Researcher: The target is the flagellar export chaperone FlgN from a Calditrichota bacterium.

Target sequence: MPQPHGLLHLLEQRVQLQEDLKSSLSKQQSLLVNNQMTEINEVVGEQLAILETIQEYENAWQQLLLSKFSPEELAMRPLPVTERFSLSETESMQAKRLQDQLKTILKVVAELRETNQLLMNRSLSFIRGLFRSIVDTADSGAVYRKDQKSKAANVLIDRTL

Starting minibinder sequence: MKKIDKKLFKLVKKDGVPSVEIKKILRKLLKKIKKSKSKGEKEYYLGQFFKLASIIVNSLIGPILKDLANI

Modeller: Every structure and binding outcome discussed here is computed, not measured.

Researcher: The first round is I55S. Binder I55, on helix 3, rests against target M120 and L124. What happens?

Modeller: The predicted effect is strongly negative, so the starting design remains the incumbent. The variant cannot be reliably placed on the target. Small, polar serine probably fails to cover the hydrophobic patch that isoleucine buries.

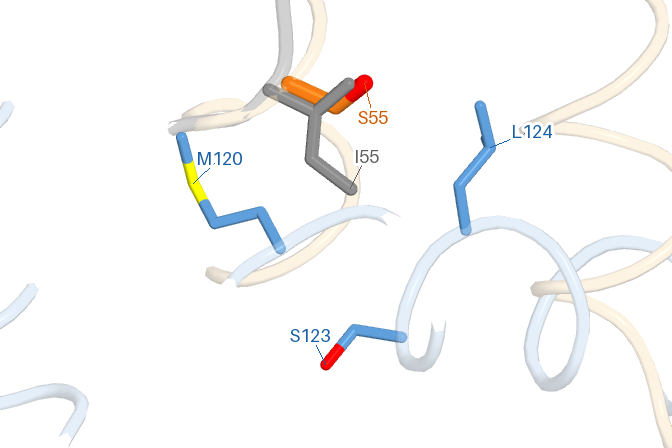
I55S laid onto the earlier pose near target M120, S123 and L124, with the old side chain gray, the new one orange and target residues blue. These views use one predicted model apiece and draw its polar contacts as dashes; the description keeps to bonds found in a majority of the models.

Researcher: What about S59Q? This helix 3 serine only grazes target R113.

Modeller: It ranks higher and becomes the incumbent. Glutamine also just grazes R113, so the contacts don't explain the gain. Its greater preference for helices may help.

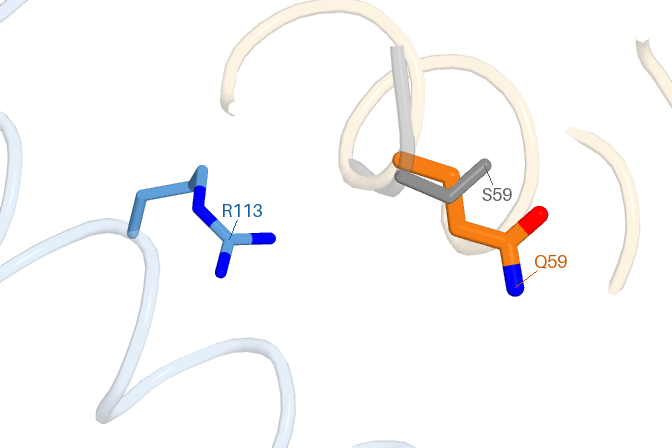
S59Q beside target R113.

Researcher: I61E changes a helix 3 isoleucine nestled among target L21, L51 and R113. How does it fare?

Modeller: It is predicted to impair binding severely and is dropped. No dependable bound arrangement emerges. Glutamate could in principle pair with the arginine, but burying a charge between two leucines likely costs far more.

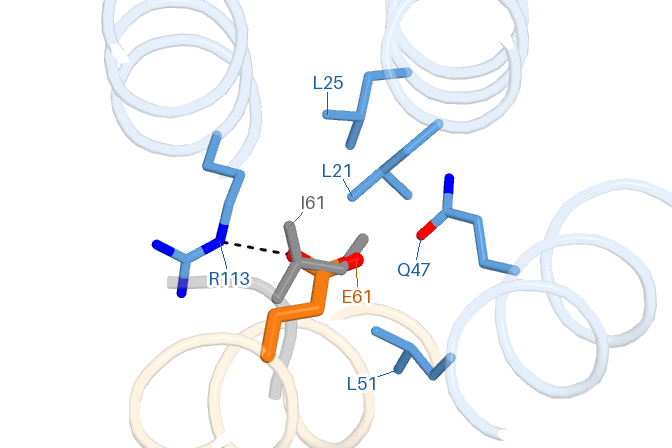
I61E among target L21, L25, Q47, L51 and R113.

Researcher: And K32F, on helix 2, where the lysine brushes target F131?

Modeller: It ranks about level, so the incumbent keeps K32. The phenylalanine leans on target I134, and contacts appear elsewhere, including binder L52 with target L124. This site may be too peripheral for extra hydrophobic contact to matter.

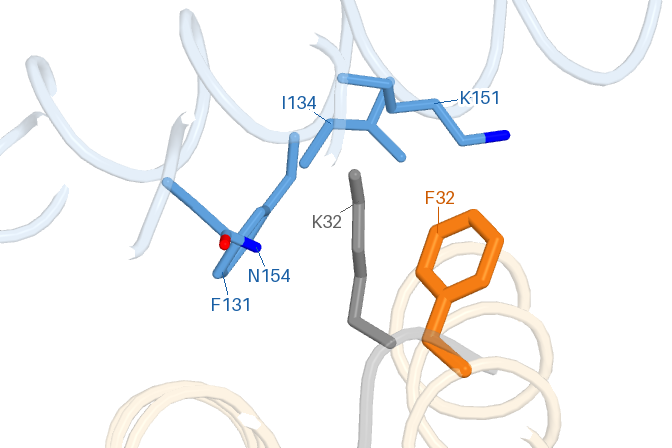
K32F with target F131, I134, K151 and N154.

Researcher: Back on helix 3, L52 lightly touches target L124 and I127. What does L52F do?

Modeller: It is expected to reduce affinity, and leucine stays. Yet the ring lies against target S123, L124 and I127, and binder S54 gains a hydrogen bond to target Q28. These added contacts don't account for the decline; perhaps the ring fits awkwardly between the helices.

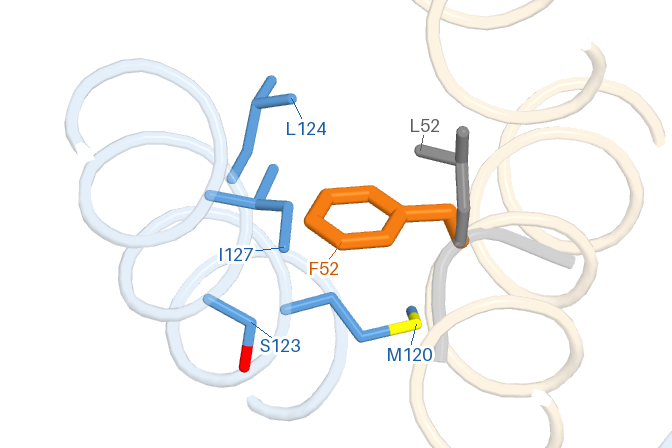
L52F facing target M120, S123, L124 and I127.

Researcher: K14R alters a binder loop residue with no steady target contact. What is the prediction?

Modeller: The edit is predicted to improve binding and joins S59Q in the incumbent. Arginine has no lasting contact either. Elsewhere, the backbones of binder K3 and D5 gain hydrogen bonds to target N41. Binder K7 meets target A49 but loses its salt bridge to target E52, and binder E21 leaves target R128. The benefit may be indirect, through how the binder's N-terminal segment settles.

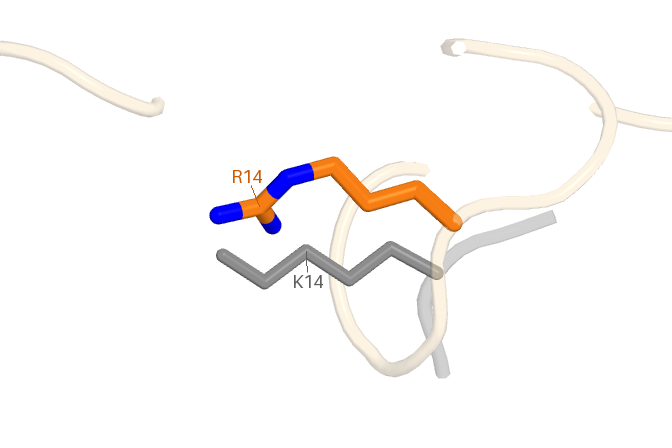
K14R, with no target residue close enough to draw.

Researcher: How about F50V? The helix 3 phenylalanine sits against target N41.

Modeller: The predicted effect is positive, and V50 is carried forward. Valine contacts target M37 and I40 as well as N41, while binder I64 picks up target I54. A compact hydrophobic side chain seems to nest here better than a large ring.

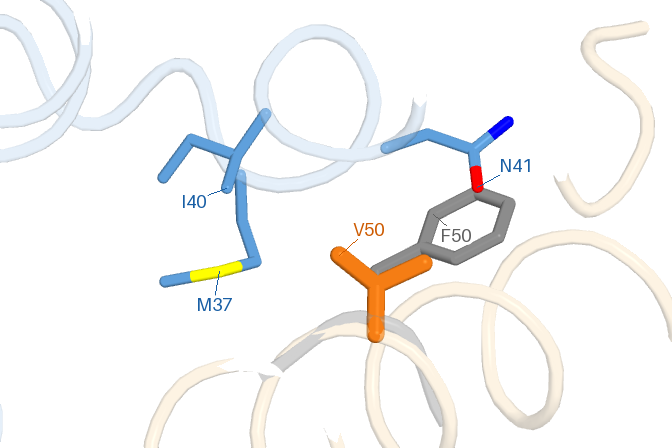
F50V against target M37, I40 and N41.

Researcher: One turn along, binder S54 skims target Q28, I40, V44 and M120. Does S54A change anything?

Modeller: It is predicted to be tolerated, with no advantage, so the incumbent stands. Alanine still skims all but I40, and binder I64 loses target I54. The hydroxyl appears dispensable.

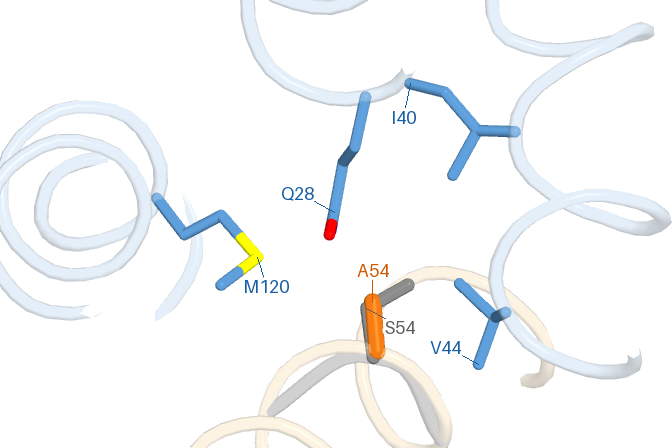
S54A near target Q28, I40, V44 and M120.

Researcher: Next is L65E. This helix 3 leucine lies against target L106, V109 and A110.

Modeller: The variant ranks far lower and is discarded. It has no trustworthy bound pose. That nonpolar patch probably cannot repay the cost of stripping water from a carboxylate.

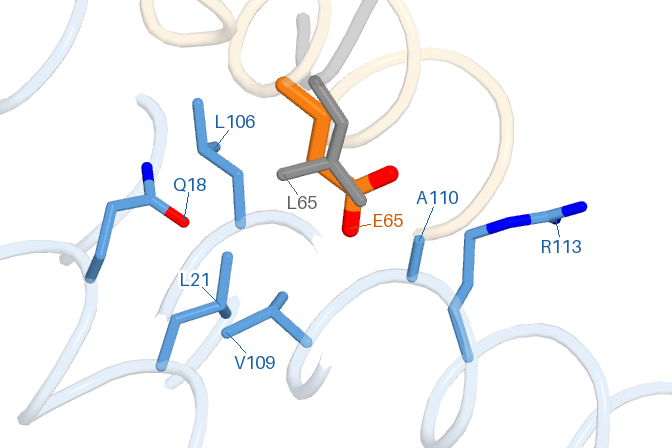
L65E laid onto the earlier pose, with target Q18, L21, L106, V109, A110 and R113.

Researcher: What does V50S do, given the valine's contacts with target M37, I40 and N41?

Modeller: It is expected to reduce affinity sharply, so valine stays. Serine keeps only N41. Binder K3 and D5 lose their backbone hydrogen bonds to that residue, although binder K7 regains its salt bridge to target E52. Taken with F50V, this suggests that smallness is not enough: the position needs nonpolar bulk shaped to reach target M37 and I40.

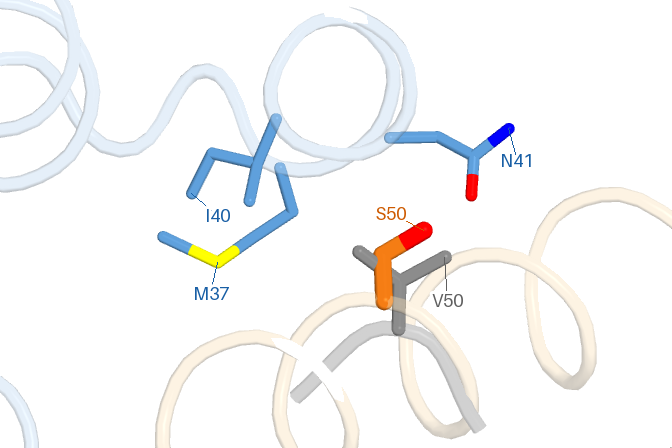
V50S beside target M37, I40 and N41.

Researcher: In the incumbent, binder Q59 now rests on target L161, in the C-terminal loop. What about Q59K?

Modeller: It is predicted to be highly damaging and is not kept. Lysine finds no stable partner and the binder shifts, separating binder K7, I55 and I64 from target A49, L124 and I54, respectively. Since both neutral residues fare better here, a positive charge near target R113 may be the problem.

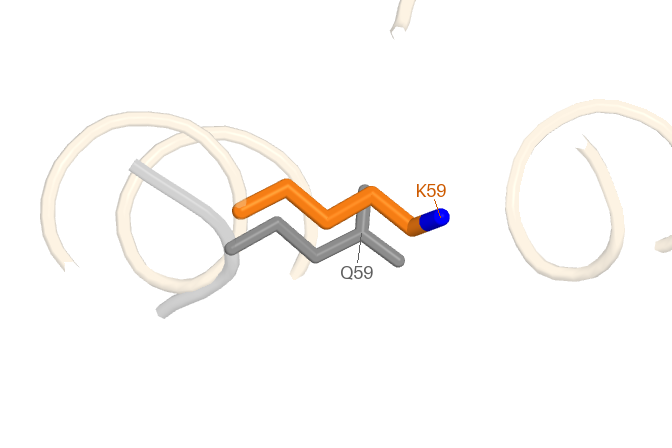
Q59K with the old binder laid onto the new pose and no target residue close enough to draw.

Researcher: K51I replaces a helix 3 lysine that contacts target M37, S123 and I127. How does it rank?

Modeller: About the same, leaving the incumbent in place. Isoleucine holds M37 and I127. Binder E21 and I22 gain contacts near the target's C-terminus, while binder V50, I55 and I64 lose some of theirs. The gains and losses may cancel.

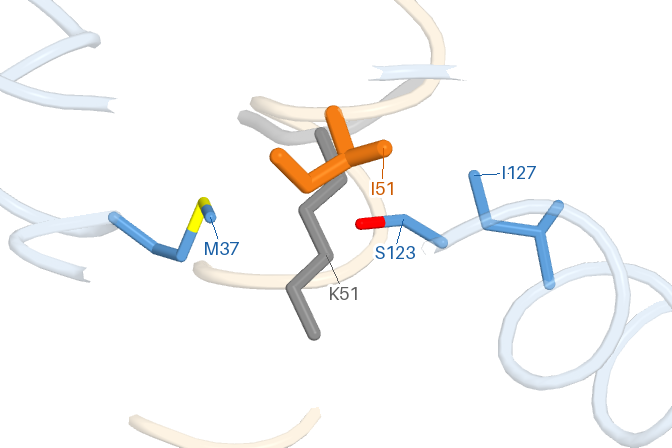
K51I with target M37, S123 and I127.

Researcher: And G47D, where the helix 3 glycine just reaches target M37?

Modeller: The predicted effect is neutral, and glycine is retained. Aspartate makes fuller contact with M37, while binder I64 loses target I54. The site is probably open enough for the charge to stay in water.

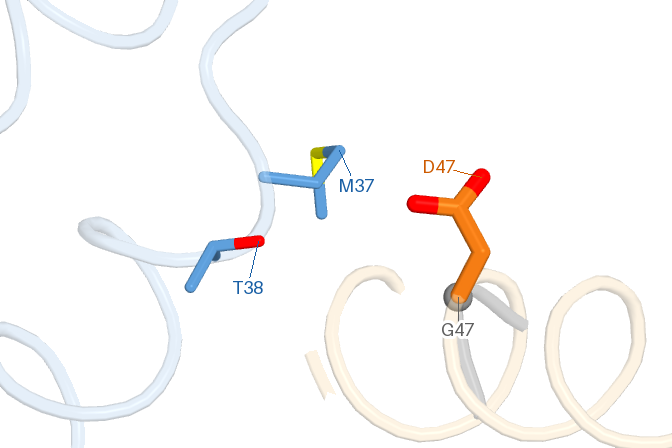
G47D near target M37 and T38.

Researcher: In the binder's N-terminal loop, I4 has a glancing contact with target N41. What follows from I4F?

Modeller: It is predicted to impair binding, so the incumbent holds. The ring reaches target V44, G45 and L48, but the pose moves, and binder K3 and D5 lose their backbone hydrogen bonds to N41. Seating the ring apparently costs more than it returns.

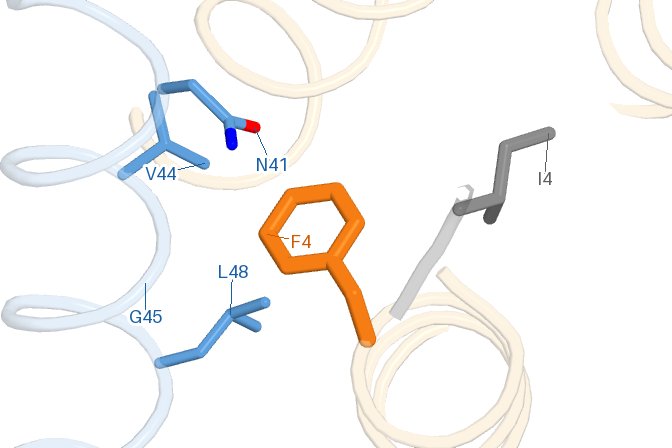
I4F with the old binder laid onto the new pose, showing target N41, V44, G45 and L48.

Researcher: What about K51Y, again replacing the lysine against target M37, S123 and I127?

Modeller: Expected affinity is essentially unchanged, and K51 remains. Tyrosine keeps those partners and adds target M120, hydrogen bonding to its backbone. However, binder Q48 loses target F126 and binder V50 loses target M37. Lysine, isoleucine and tyrosine all offer nonpolar surface, which may be all this position needs.

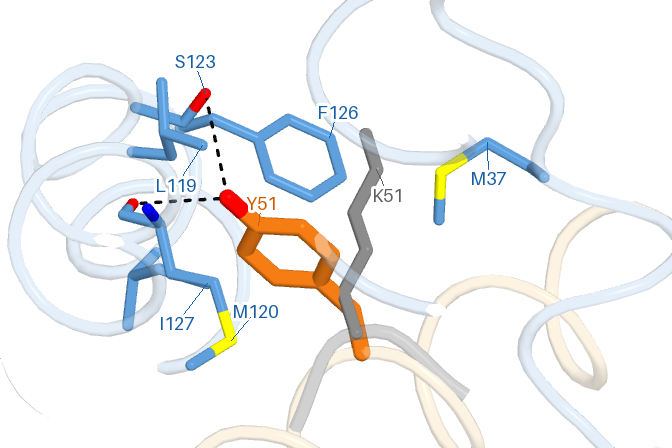
K51Y among target M37, L119, M120, S123, F126 and I127.

Researcher: L65I revisits the binder leucine on target L106, V109 and A110. What happens?

Modeller: It is predicted to be tolerated, ranking alongside the incumbent without replacing it. Isoleucine keeps V109 and A110 and trades L106 for target R113. Set beside L65E, this suggests that hydrophobicity matters more here than exact shape.

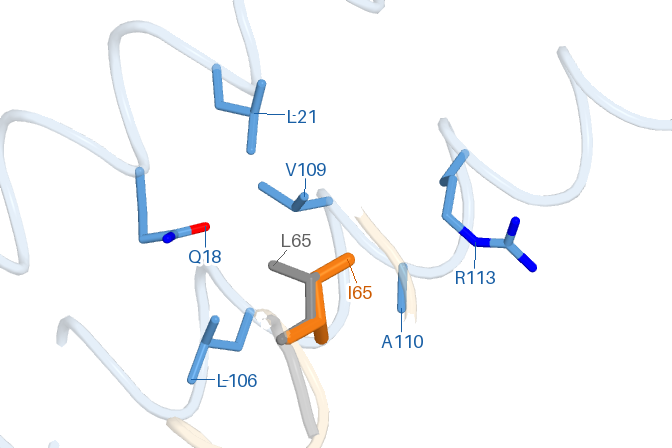
L65I with target Q18, L21, L106, V109, A110 and R113.

Researcher: On helix 1, L8 covers target V44 and G45. How does L8N fare?

Modeller: It ranks lower and is set aside. The binder repositions, leaving asparagine only a faint contact with target E52. Binder K3 and D5 lose their hydrogen bonds to target N41, though new contacts form elsewhere. Leucine likely helps anchor this segment through nonpolar contact that an amide cannot match.

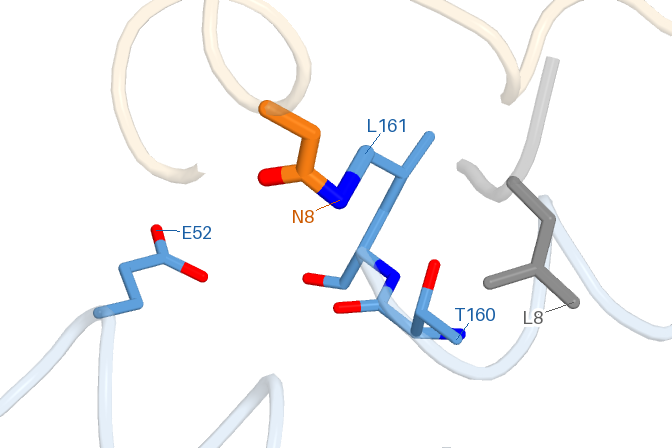
L8N with the old binder laid onto the new pose, showing target E52, T160 and L161.

Researcher: Which design comes out best overall?

Modeller: The one carrying K14R+F50V+S59Q. It ranks far higher than the start, and its interface is predicted with confidence.

Final sequence: MKKIDKKLFKLVKRDGVPSVEIKKILRKLLKKIKKSKSKGEKEYYLGQFVKLASIIVNQLIGPILKDLANI

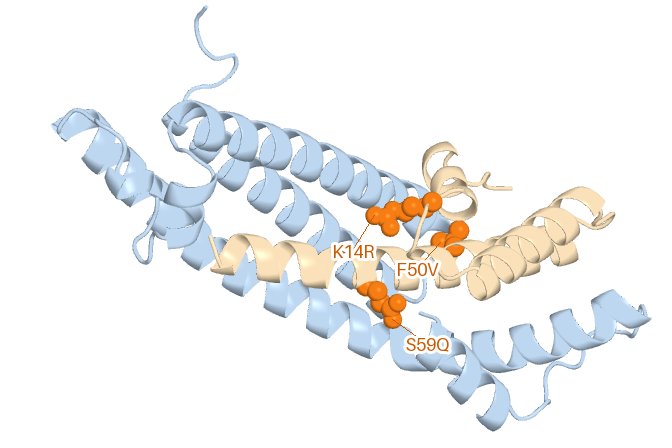
The whole final complex, with the target pale blue, the binder pale orange and the side chains changed by K14R+F50V+S59Q as orange spheres.

Researcher: So what does this target want from a binder?

Modeller: The predictions favor a hydrophobic stripe along binder helix 3: V50 against target M37 and I40, I55 against target M120 and L124, I61 between target L21 and L51, and leucine or isoleucine at 65 against target V109 and A110. At 50, compact valine outranks both phenylalanine and serine. Within this stripe, binder N58 hydrogen bonds to target R113, although no edit tests its importance.

They also favor neutral glutamine at binder position 59 and arginine at 14, the latter apparently acting indirectly. Near the binder's N-terminus, they favor L8 against target V44 and G45, in a pose that lets the binder K3 and D5 backbones bond to target N41. Binder positions 32, 47, 51 and 54 accept the edits tried without predicted gain.

The binder edits to avoid, on these predictions, are serine at 50 or 55, glutamate at 61 or 65 and lysine at 59, and less severely asparagine at 8 and phenylalanine at 4 or 52. Larger rings add contacts without raising predicted affinity, so this target appears to prefer aliphatic side chains that closely fit its nonpolar patches.